Mutating a minibinder against an anti-sigma factor antagonist

A glycine, flanked by leucine and methionine on an exposed helix, lies at the centre of the site on this target, the anti-sigma factor antagonist from Hydrogenophilales bacterium 28-61-23. Nothing here is measured in the lab: structures and outcomes alike are computed predictions.

Target sequence: MQIKLEAAPNKAVLKLNGRFDFHSHRDFRTAYEDAMQETGVHEIVIDFQDVDYLDSSALGMLLLLREKSEAVGKTVSLTGLQGMVKQVLEIANFGKLFTVTG

Starting binder, 76 residues: SNLEEVFMKIFELLDEVLQNLGDKEVAEELLEEVFEILEDAEEEIEEMEGEEAEEYKDAVRMYKLFARYLVKLVNQ

In silico complex, binder last:
């Protein structure tokens, strides 16, 4: 999986490309930890538009991101949900845990 | 490493829980196994130091959060 960080006013957008699975753990952690250290960033947005597959480890990674972000007073939003990704997140009822936009 | 195989096993079990959310007995048995494996992994990781140990601690925390969340979901 490749991750592109795009800056916007008050937020960091992590654009994910490819498969969000167990092998993505280190790269995903590095990307969001970089975003969390930005003083002007108050919201971390995970963009799934170009993600065609995710597994159960991806759900765990999102939960860990949420926990770490809350600890530093930042929020997490999910956007670009479509296809199988949207279905999996709906099955896991993640709409109750995250702000879903787009 | 041996811990990477342990984490692959945990992932497979949690993926199976997601496929069995409508079968409470099956899901609970799978989650029980996940928690046992996580406990063993935590004990092994406590003896480790450095950046690699921190990555494994994050992975354990990640799976614990997910497993605990799935317990809530199964018991709704």
């Amino acid at each position: 999986m490749q991750i592109k960080l795009e800056a916007a006013p008050n937020k960091a957008v992590l654009k994910l490309n490819g498969r969000f699975d167990f092998h993505s753990h280190r790269d995903f952690r590095t990307a969001y930890e970089d975003a969390m250290q930005e003083t002007g960033v108050h919201e971390i947005v995970i963009d799934f538009q170009d993600v065609d597959y995710l597994d159960s480890s991806a759900l765990g990674m999102l939960l860990l991101l949420r926990e770490k972000s809350e600890a530093v007073g930042k929020t997490v939003s999910l956007t670009g949900l479509q296809g199988m990704v949207k279905q999996v997140l709906e099955i896991a009822n993640f709409g109750k845990l995250f702000t879903v936009t787009g | 490493s041996n811990l990477e195989e342990v984490f692959m096993k945990i992932f497979e079990l949690l993926d199976e829980v997601l496929q069995n959310l409508g079968d409470k007995e099956v899901a609970e048995e799978l989650l029980e196994e996940v928690f046992e494996i996580l406990e063993d992994a935590e004990e092994e990781i406590e003896e480790m130091e450095g950046e690699e140990a921190e990555e494994y601690k994050d992975a354990v925390r990640m799976y614990k959060l997910f497993a605990r969340y799935l317990v809530k979901l199964v018991n709704q």

That glycine is the target's Gly60. The binder lays helix 3 across it, reaching from the target's Arg26 and Arg29 at one end to its Ala92 and Phe94 at the other, while helix 1 runs past target Phe22 and Ser56. Each mutant is made from the best design so far, the template, and replaces it only if predicted to bind better.

1. A59L/M62H changes helix 3, where Ala59 only grazes target His25 and Met62 rests on target Gly60, Met61 and Leu64. Predicted binding by this mutant trails that of the template. The new leucine packs against His25 and the histidine keeps methionine's partners, but binder Leu18 leaves target Ser56 and Leu59. A polar ring may suit this nonpolar patch poorly, though either mutation could be responsible.

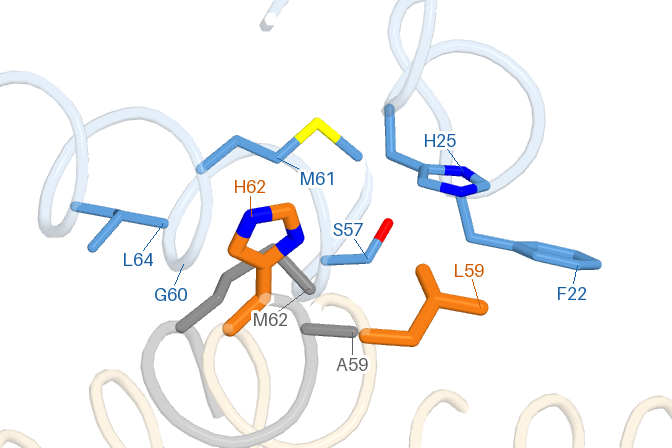
A59L/M62H beside target His25, Gly60, Met61 and Leu64, with old side chains gray, new ones orange and target residues blue. Each close-up shows one of several predicted models, with close polar atoms joined by dashes; some don't hold up in repeat predictions, and the text doesn't count them.

2. E55D shortens a helix 3 glutamate that forms a salt bridge with target Arg26. The mutant's computed affinity is maintained, and the template stays. Aspartate pairs with target Arg29 as well as Arg26, to no evident benefit, perhaps because water competes well for charges at the rim.

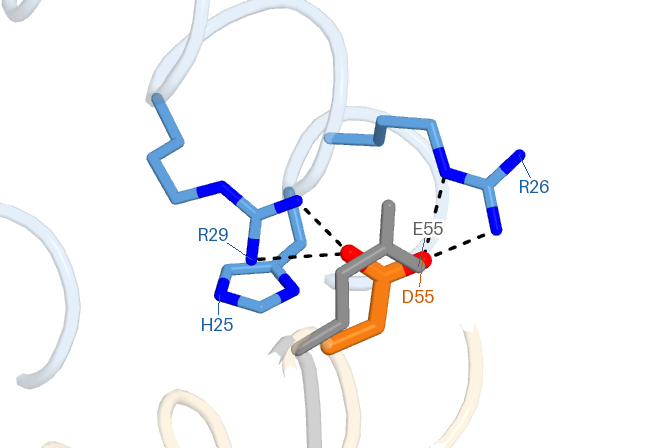
E55D with target His25, Arg26 and Arg29.

3. L65N puts an amide in place of the helix 3 leucine lying against target Leu63, Leu64 and Glu67. The mutant shows much poorer predicted binding. Asparagine hydrogen-bonds to Glu67 but gives up the packing, and a polar bond probably cannot repay the cost of uncovering the target's leucines.

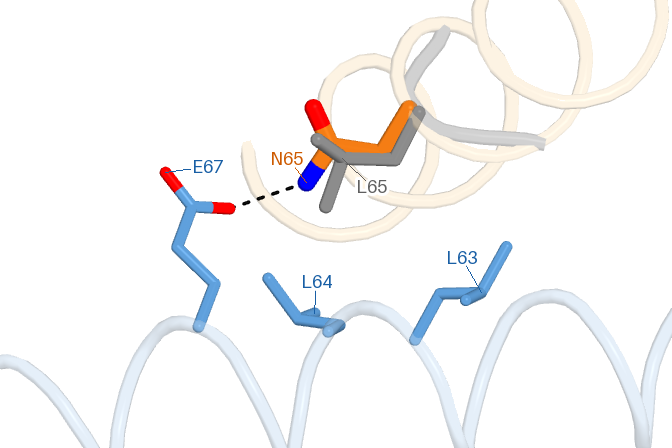
L65N with target Leu63, Leu64 and Glu67.

4. D58K reverses the charge of a helix 3 aspartate that pairs with target Arg29 and Lys68, touches Leu64 and sits near Glu33. Binding is predicted to fall short of the template's. Lysine still meets Arg29, now as a like charge, and the salt bridges are gone. The target's basic side chains appear to call for an acid here.

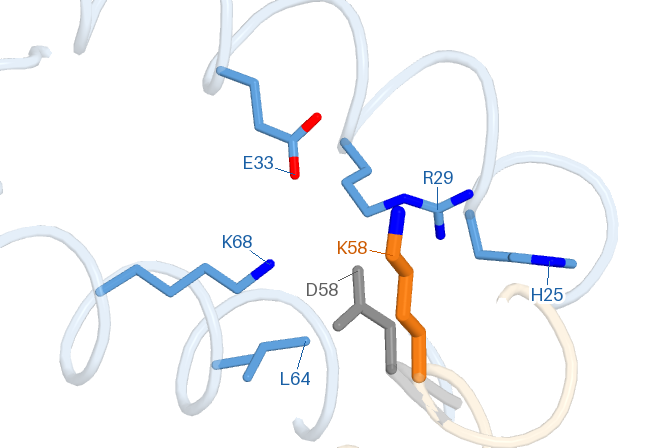
D58K among target Arg29, Glu33, Leu64 and Lys68.

5. M8D replaces a helix 1 methionine that leans on target Phe22. Modelled affinity holds about level, and the mutation is not kept. Aspartate finds no lasting partner, but binder Ala59 and Met62 pick up Phe22, which may make up for the loss.

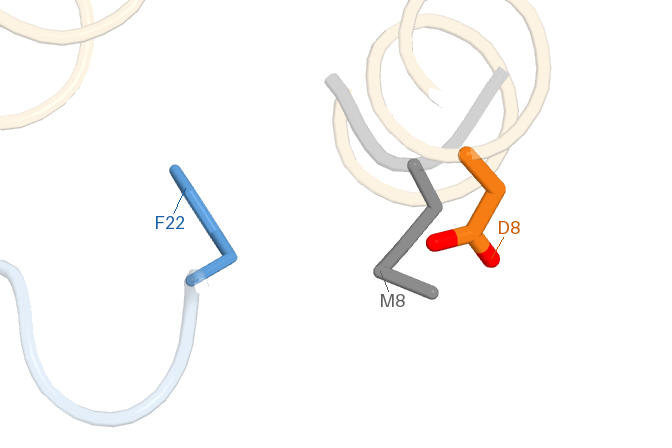
M8D beside target Phe22.

6. F66L trims the helix 3 phenylalanine covering target Ser56, Leu59, Gly60 and Leu63. This mutant shows far better predicted binding and becomes the template. Leucine keeps all those partners except Gly60, and hydrogen bonds appear from binder Asp15 to target Ser56 and from binder Tyr63 to target Ser57. My reading is that the smaller side chain lets its neighbours settle onto the serines.

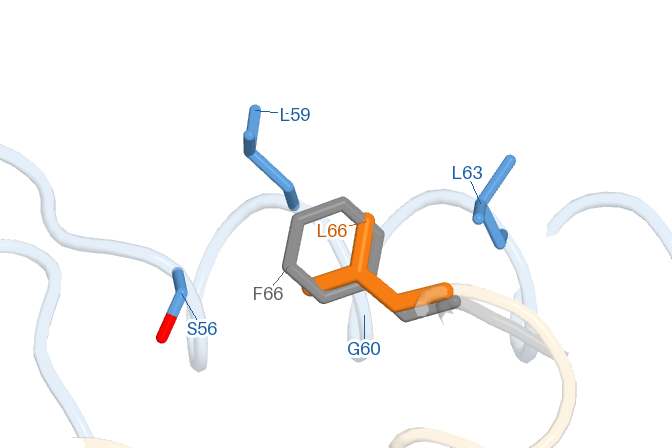
F66L over target Ser56, Leu59, Gly60 and Leu63.

7. L21A/E55K alters a binder loop leucine that touches target Ile91, along with the glutamate paired with target Arg26. Computed binding falls far behind that of the template. Alanine makes no steady contact, and lysine merely brushes target His25 and Arg29. The cost could come from lost loop packing, from a positive charge near the arginines, or from both.

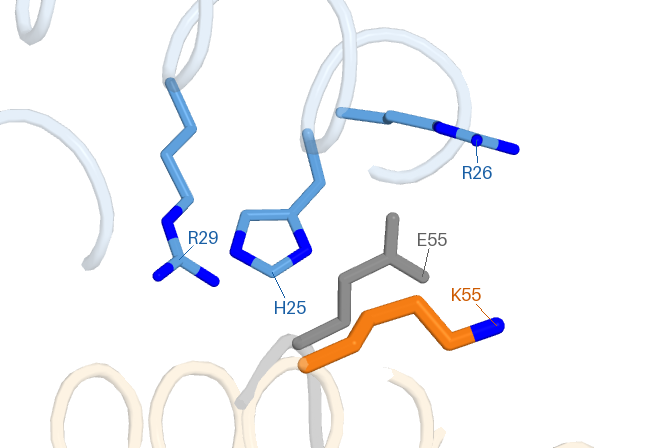
E55K near target His25, Arg26 and Arg29.

8. M62F puts an aromatic ring in the middle of helix 3, where methionine now touches target Phe22, Gly60, Met61 and Leu64. Predicted affinity drops sharply. The ring trades Phe22 and Leu64 for target His25 and Ser57, while binder Phe7, Phe11 and Glu55 lose interactions of their own. As with the earlier histidine, a rigid ring may fit badly where a flexible chain can adapt.

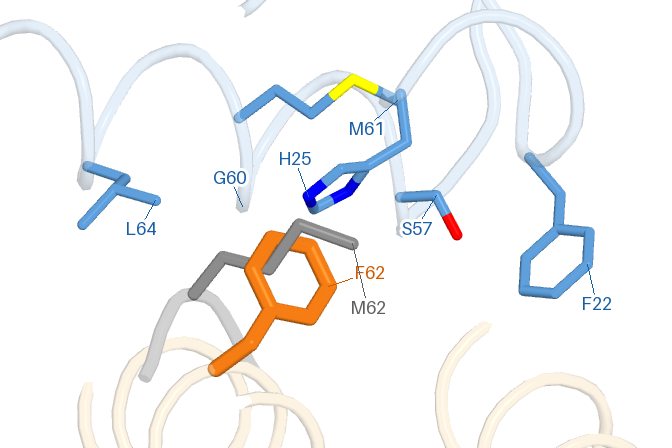
M62F amid target Phe22, His25, Ser57, Gly60, Met61 and Leu64.

9. E55G removes the helix 3 side chain that pairs with target Arg26. The mutant shows essentially unchanged binding in the prediction and is set aside. Glycine scarcely reaches target His25 and Arg29, so the salt bridge looks dispensable, and its loss alone is unlikely to explain L21A/E55K.

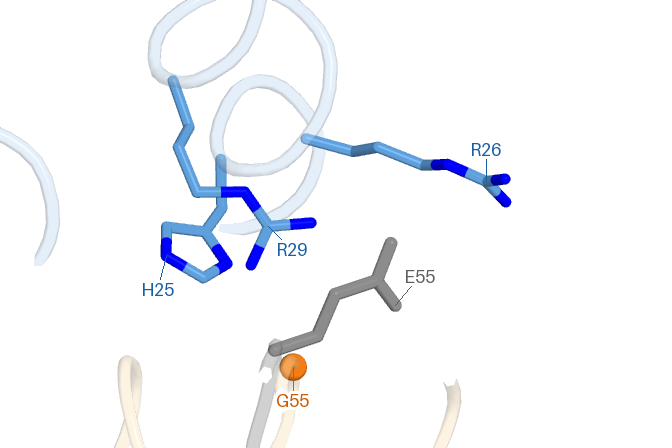
E55G with target His25, Arg26 and Arg29.

10. E55D returns, now on the F66L template, again shortening the partner of target Arg26. Expected binding resembles that of the template, so glutamate stays. Aspartate once more bridges target Arg26 and Arg29, supporting the view that ion pairs at this position add little.

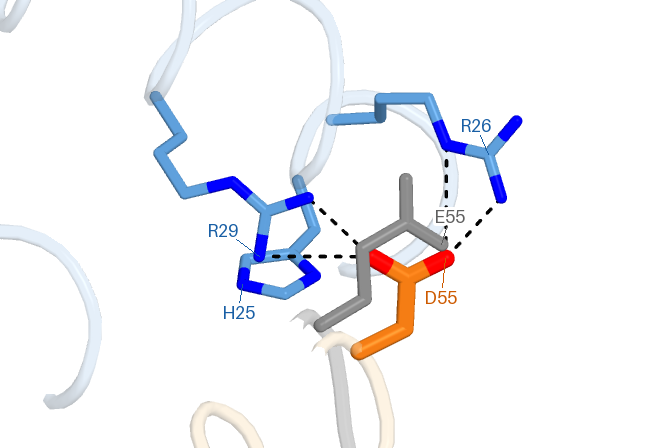
E55D facing target His25, Arg26 and Arg29.

11. D58E/Y69H changes two well-separated spots on helix 3. Asp58 pairs with target Arg29 and Lys68, while Tyr69 bonds to the backbone of target Ala92 and Asn93 and lies against Ala92, Phe94 and Leu97. Predicted affinity increases, and both mutations enter the template. Glutamate keeps the salt bridges and adds a hydrogen bond to target His25; histidine retains the Ala92 bond and the packing with Phe94 and Leu97. The longer acid may reach better or the smaller ring fit better, but the credit cannot be assigned.

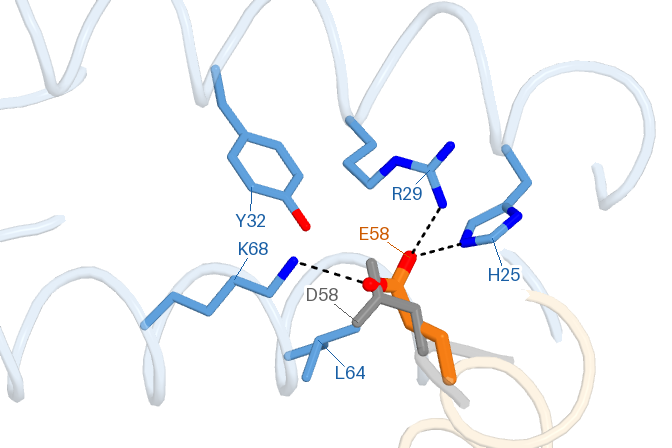
D58E among target His25, Arg29, Tyr32, Leu64 and Lys68.

12. D15A/L18Y alters helix 1, where Asp15 hydrogen-bonds to the side chain and backbone of target Ser56, and Leu18 touches target Ser56 and Leu59. The mutant shows poorer modelled binding. Alanine hardly meets Ser56, while tyrosine spreads over target Leu59, Val88, Ile91 and Ala92 and bonds to the Val88 backbone. Losing the serine bonds may outweigh this added contact, or the tyrosine may itself be too bulky.

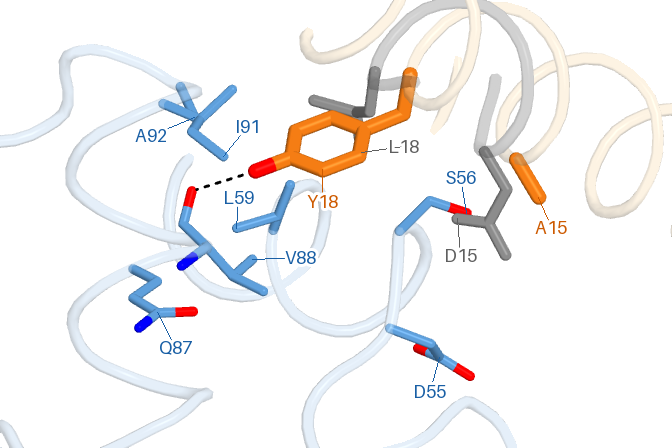
D15A/L18Y with target Ser56, Leu59, Val88, Ile91 and Ala92.

13. L73Y enlarges a leucine near the end of helix 3 that rests on target Ala92 and Asn93. Predicted binding is on a par with the template's, and leucine is retained. Tyrosine touches only Asn93; this peripheral position presumably has room for either side chain.

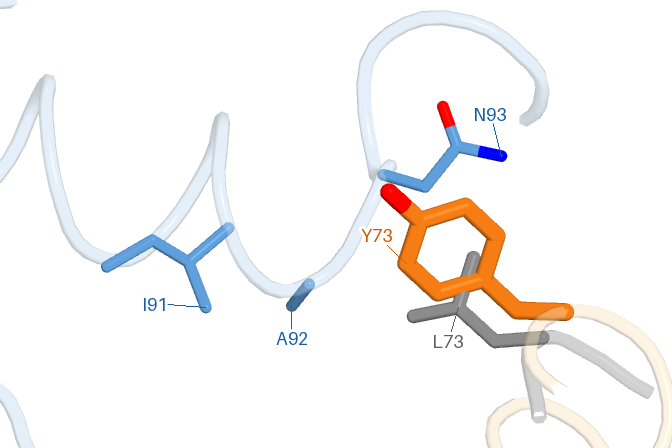
L73Y beside target Ile91, Ala92 and Asn93.

14. R61M/L65F replaces neighbours a turn apart on helix 3, the arginine paired with target Glu67 and the leucine against target Leu63, Leu64 and Glu67. Computed affinity decreases. Methionine loses the salt bridge and only skims Leu64, whereas phenylalanine keeps leucine's partners. Either the missing polar contact or the bulk of the ring could account for it.

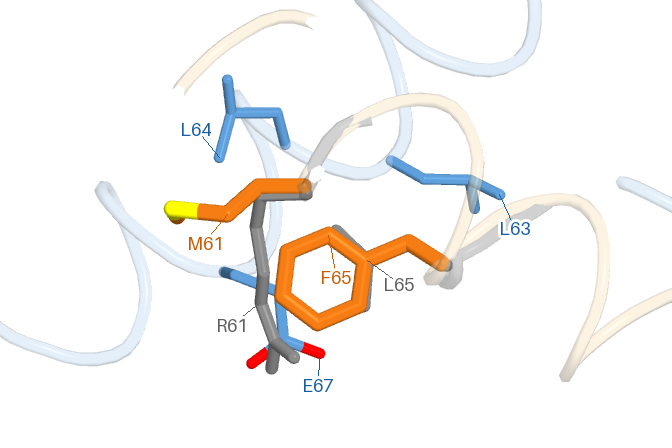
R61M/L65F with target Leu63, Leu64 and Glu67.

15. F11S shrinks a helix 1 phenylalanine that lies against target Asp55 and makes a backbone hydrogen bond to target Ser56. The mutant shows better predicted binding and is the new template. Serine hydrogen-bonds to target Ser57, binder Phe7 regains target Phe22, and binder Leu18 shifts to target Ala92. A large nonpolar ring is probably a poor match for this polar corner.

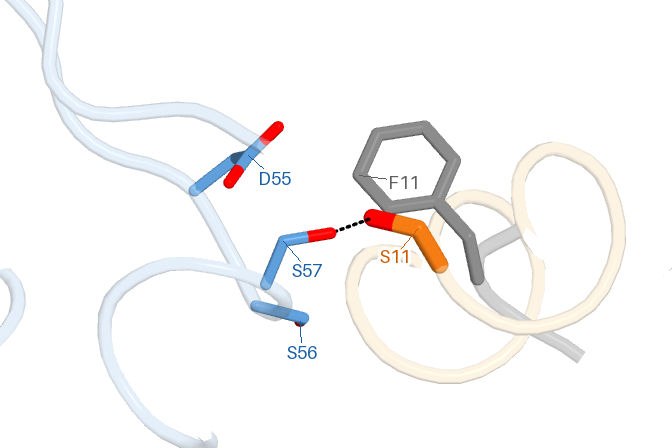
F11S near target Asp55, Ser56 and Ser57.

16. R61H exchanges the helix 3 arginine that forms a salt bridge with target Glu67. Modelled binding is similar to the template's, so arginine remains. Histidine packs against Glu67 and hydrogen-bonds to it, suggesting that a polar partner can serve without a full ion pair.

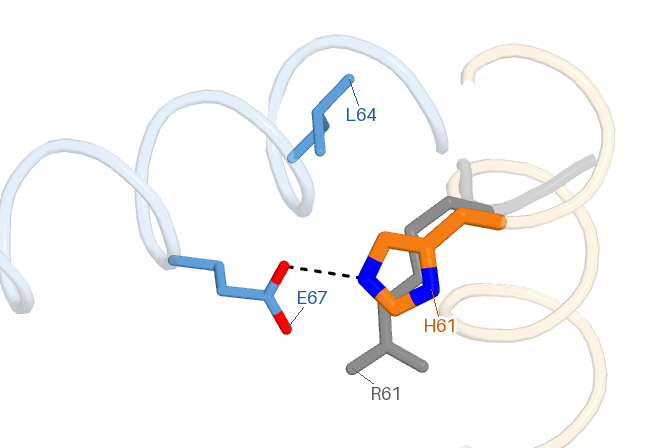
R61H beside target Leu64 and Glu67.

17. S11K places a long basic side chain where the helix 1 serine bonds to target Ser57. Affinity is predicted to be maintained, and serine stays. Lysine instead forms a salt bridge with target Asp55. Since such different polar residues do about equally well, the gain from F11S likely owes more to replacing the ring than to one particular bond.

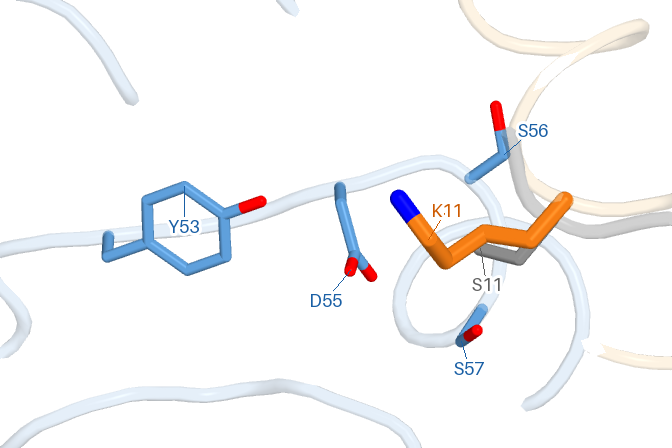
S11K with target Tyr53, Asp55, Ser56 and Ser57.

18. Y63F takes the hydroxyl off a helix 3 tyrosine that touches and hydrogen-bonds to target Ser57. The mutant shows little change in computed binding and is not carried forward. The ring stays on Ser57 and also meets target Phe22, while binder Glu4 pairs with target Arg26. The hydrogen bond seems either minor or offset by these new contacts.

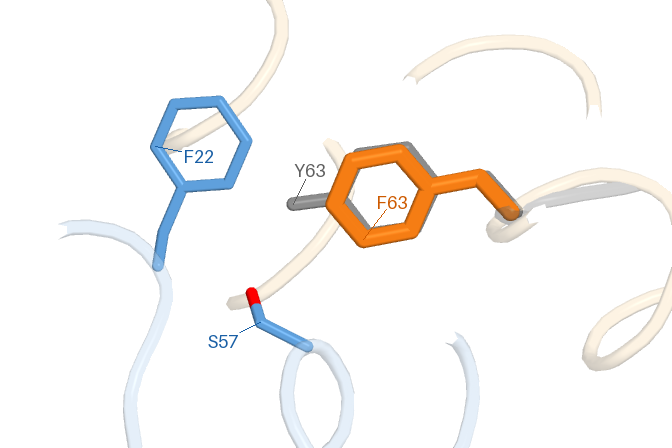
Y63F with target Phe22 and Ser57.

19. L66D introduces a charge where the helix 3 leucine covers target Ser56, Leu59 and Leu63. Predicted binding lags behind that of the template. Aspartate bonds to Ser56 and touches target Gly60 but abandons the leucines, and binder Asp15 loses its bonds to Ser56. Being smaller than phenylalanine is apparently not enough; the side chain probably has to be nonpolar too.

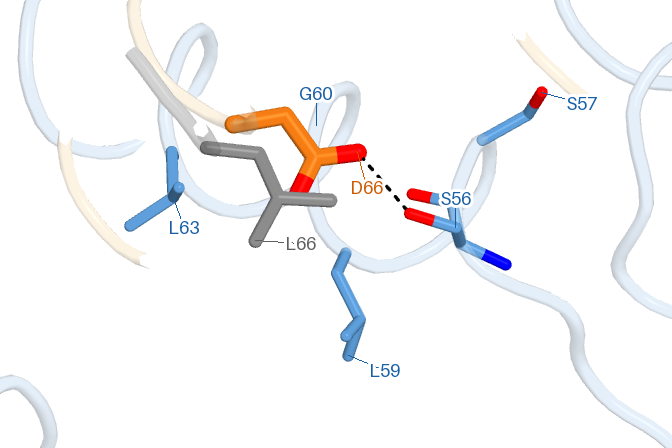
L66D over target Ser56, Leu59, Gly60 and Leu63.

The best design overall is mutant 15, which carries F11S/D58E/F66L/Y69H. It is predicted to bind far better than the starting binder, and its interface is modelled with confidence.

Final sequence: SNLEEVFMKISELLDEVLQNLGDKEVAEELLEEVFEILEDAEEEIEEMEGEEAEEYKEAVRMYKLLARHLVKLVNQ

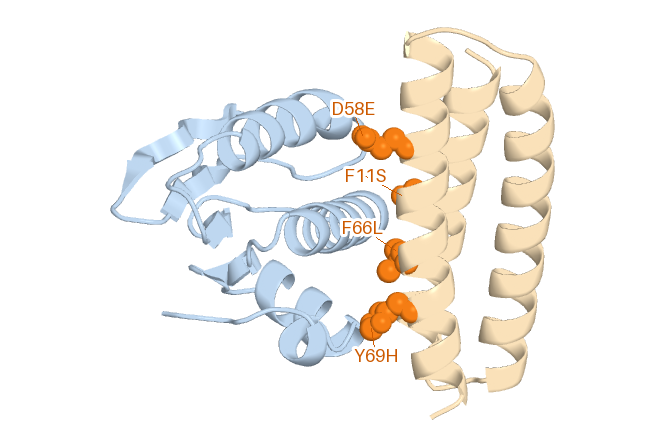
The whole final complex, with the target pale blue, the binder pale orange and the side chains that differ from the start as orange spheres.

What the predictions favor on this target is a nonpolar core of moderate size around its Gly60, Leu63 and Leu64, supplied by binder Met62, Leu65 and Leu66. Position 62 does best with a flexible methionine, and positions 65 and 66 with leucine. Avoid phenylalanine at 62 or 66, and short polar side chains at 65 or 66.

Around that core, they favor an acid at binder position 58 facing target Arg29 and Lys68, where lysine should be avoided, and a polar residue in place of phenylalanine at binder position 11, near target Asp55 and Ser57. Binder Glu58 and His69, the latter against target Phe94 and Leu97, are supported only as a pair. It also seems prudent to keep binder Asp15 on target Ser56, binder Leu21 on target Ile91, and a polar partner for target Glu67 at binder position 61, although the evidence for needing each comes from double mutants. Binder positions 8, 55, 63 and 73 tolerate the single mutations tried there, with no predicted gain in binding.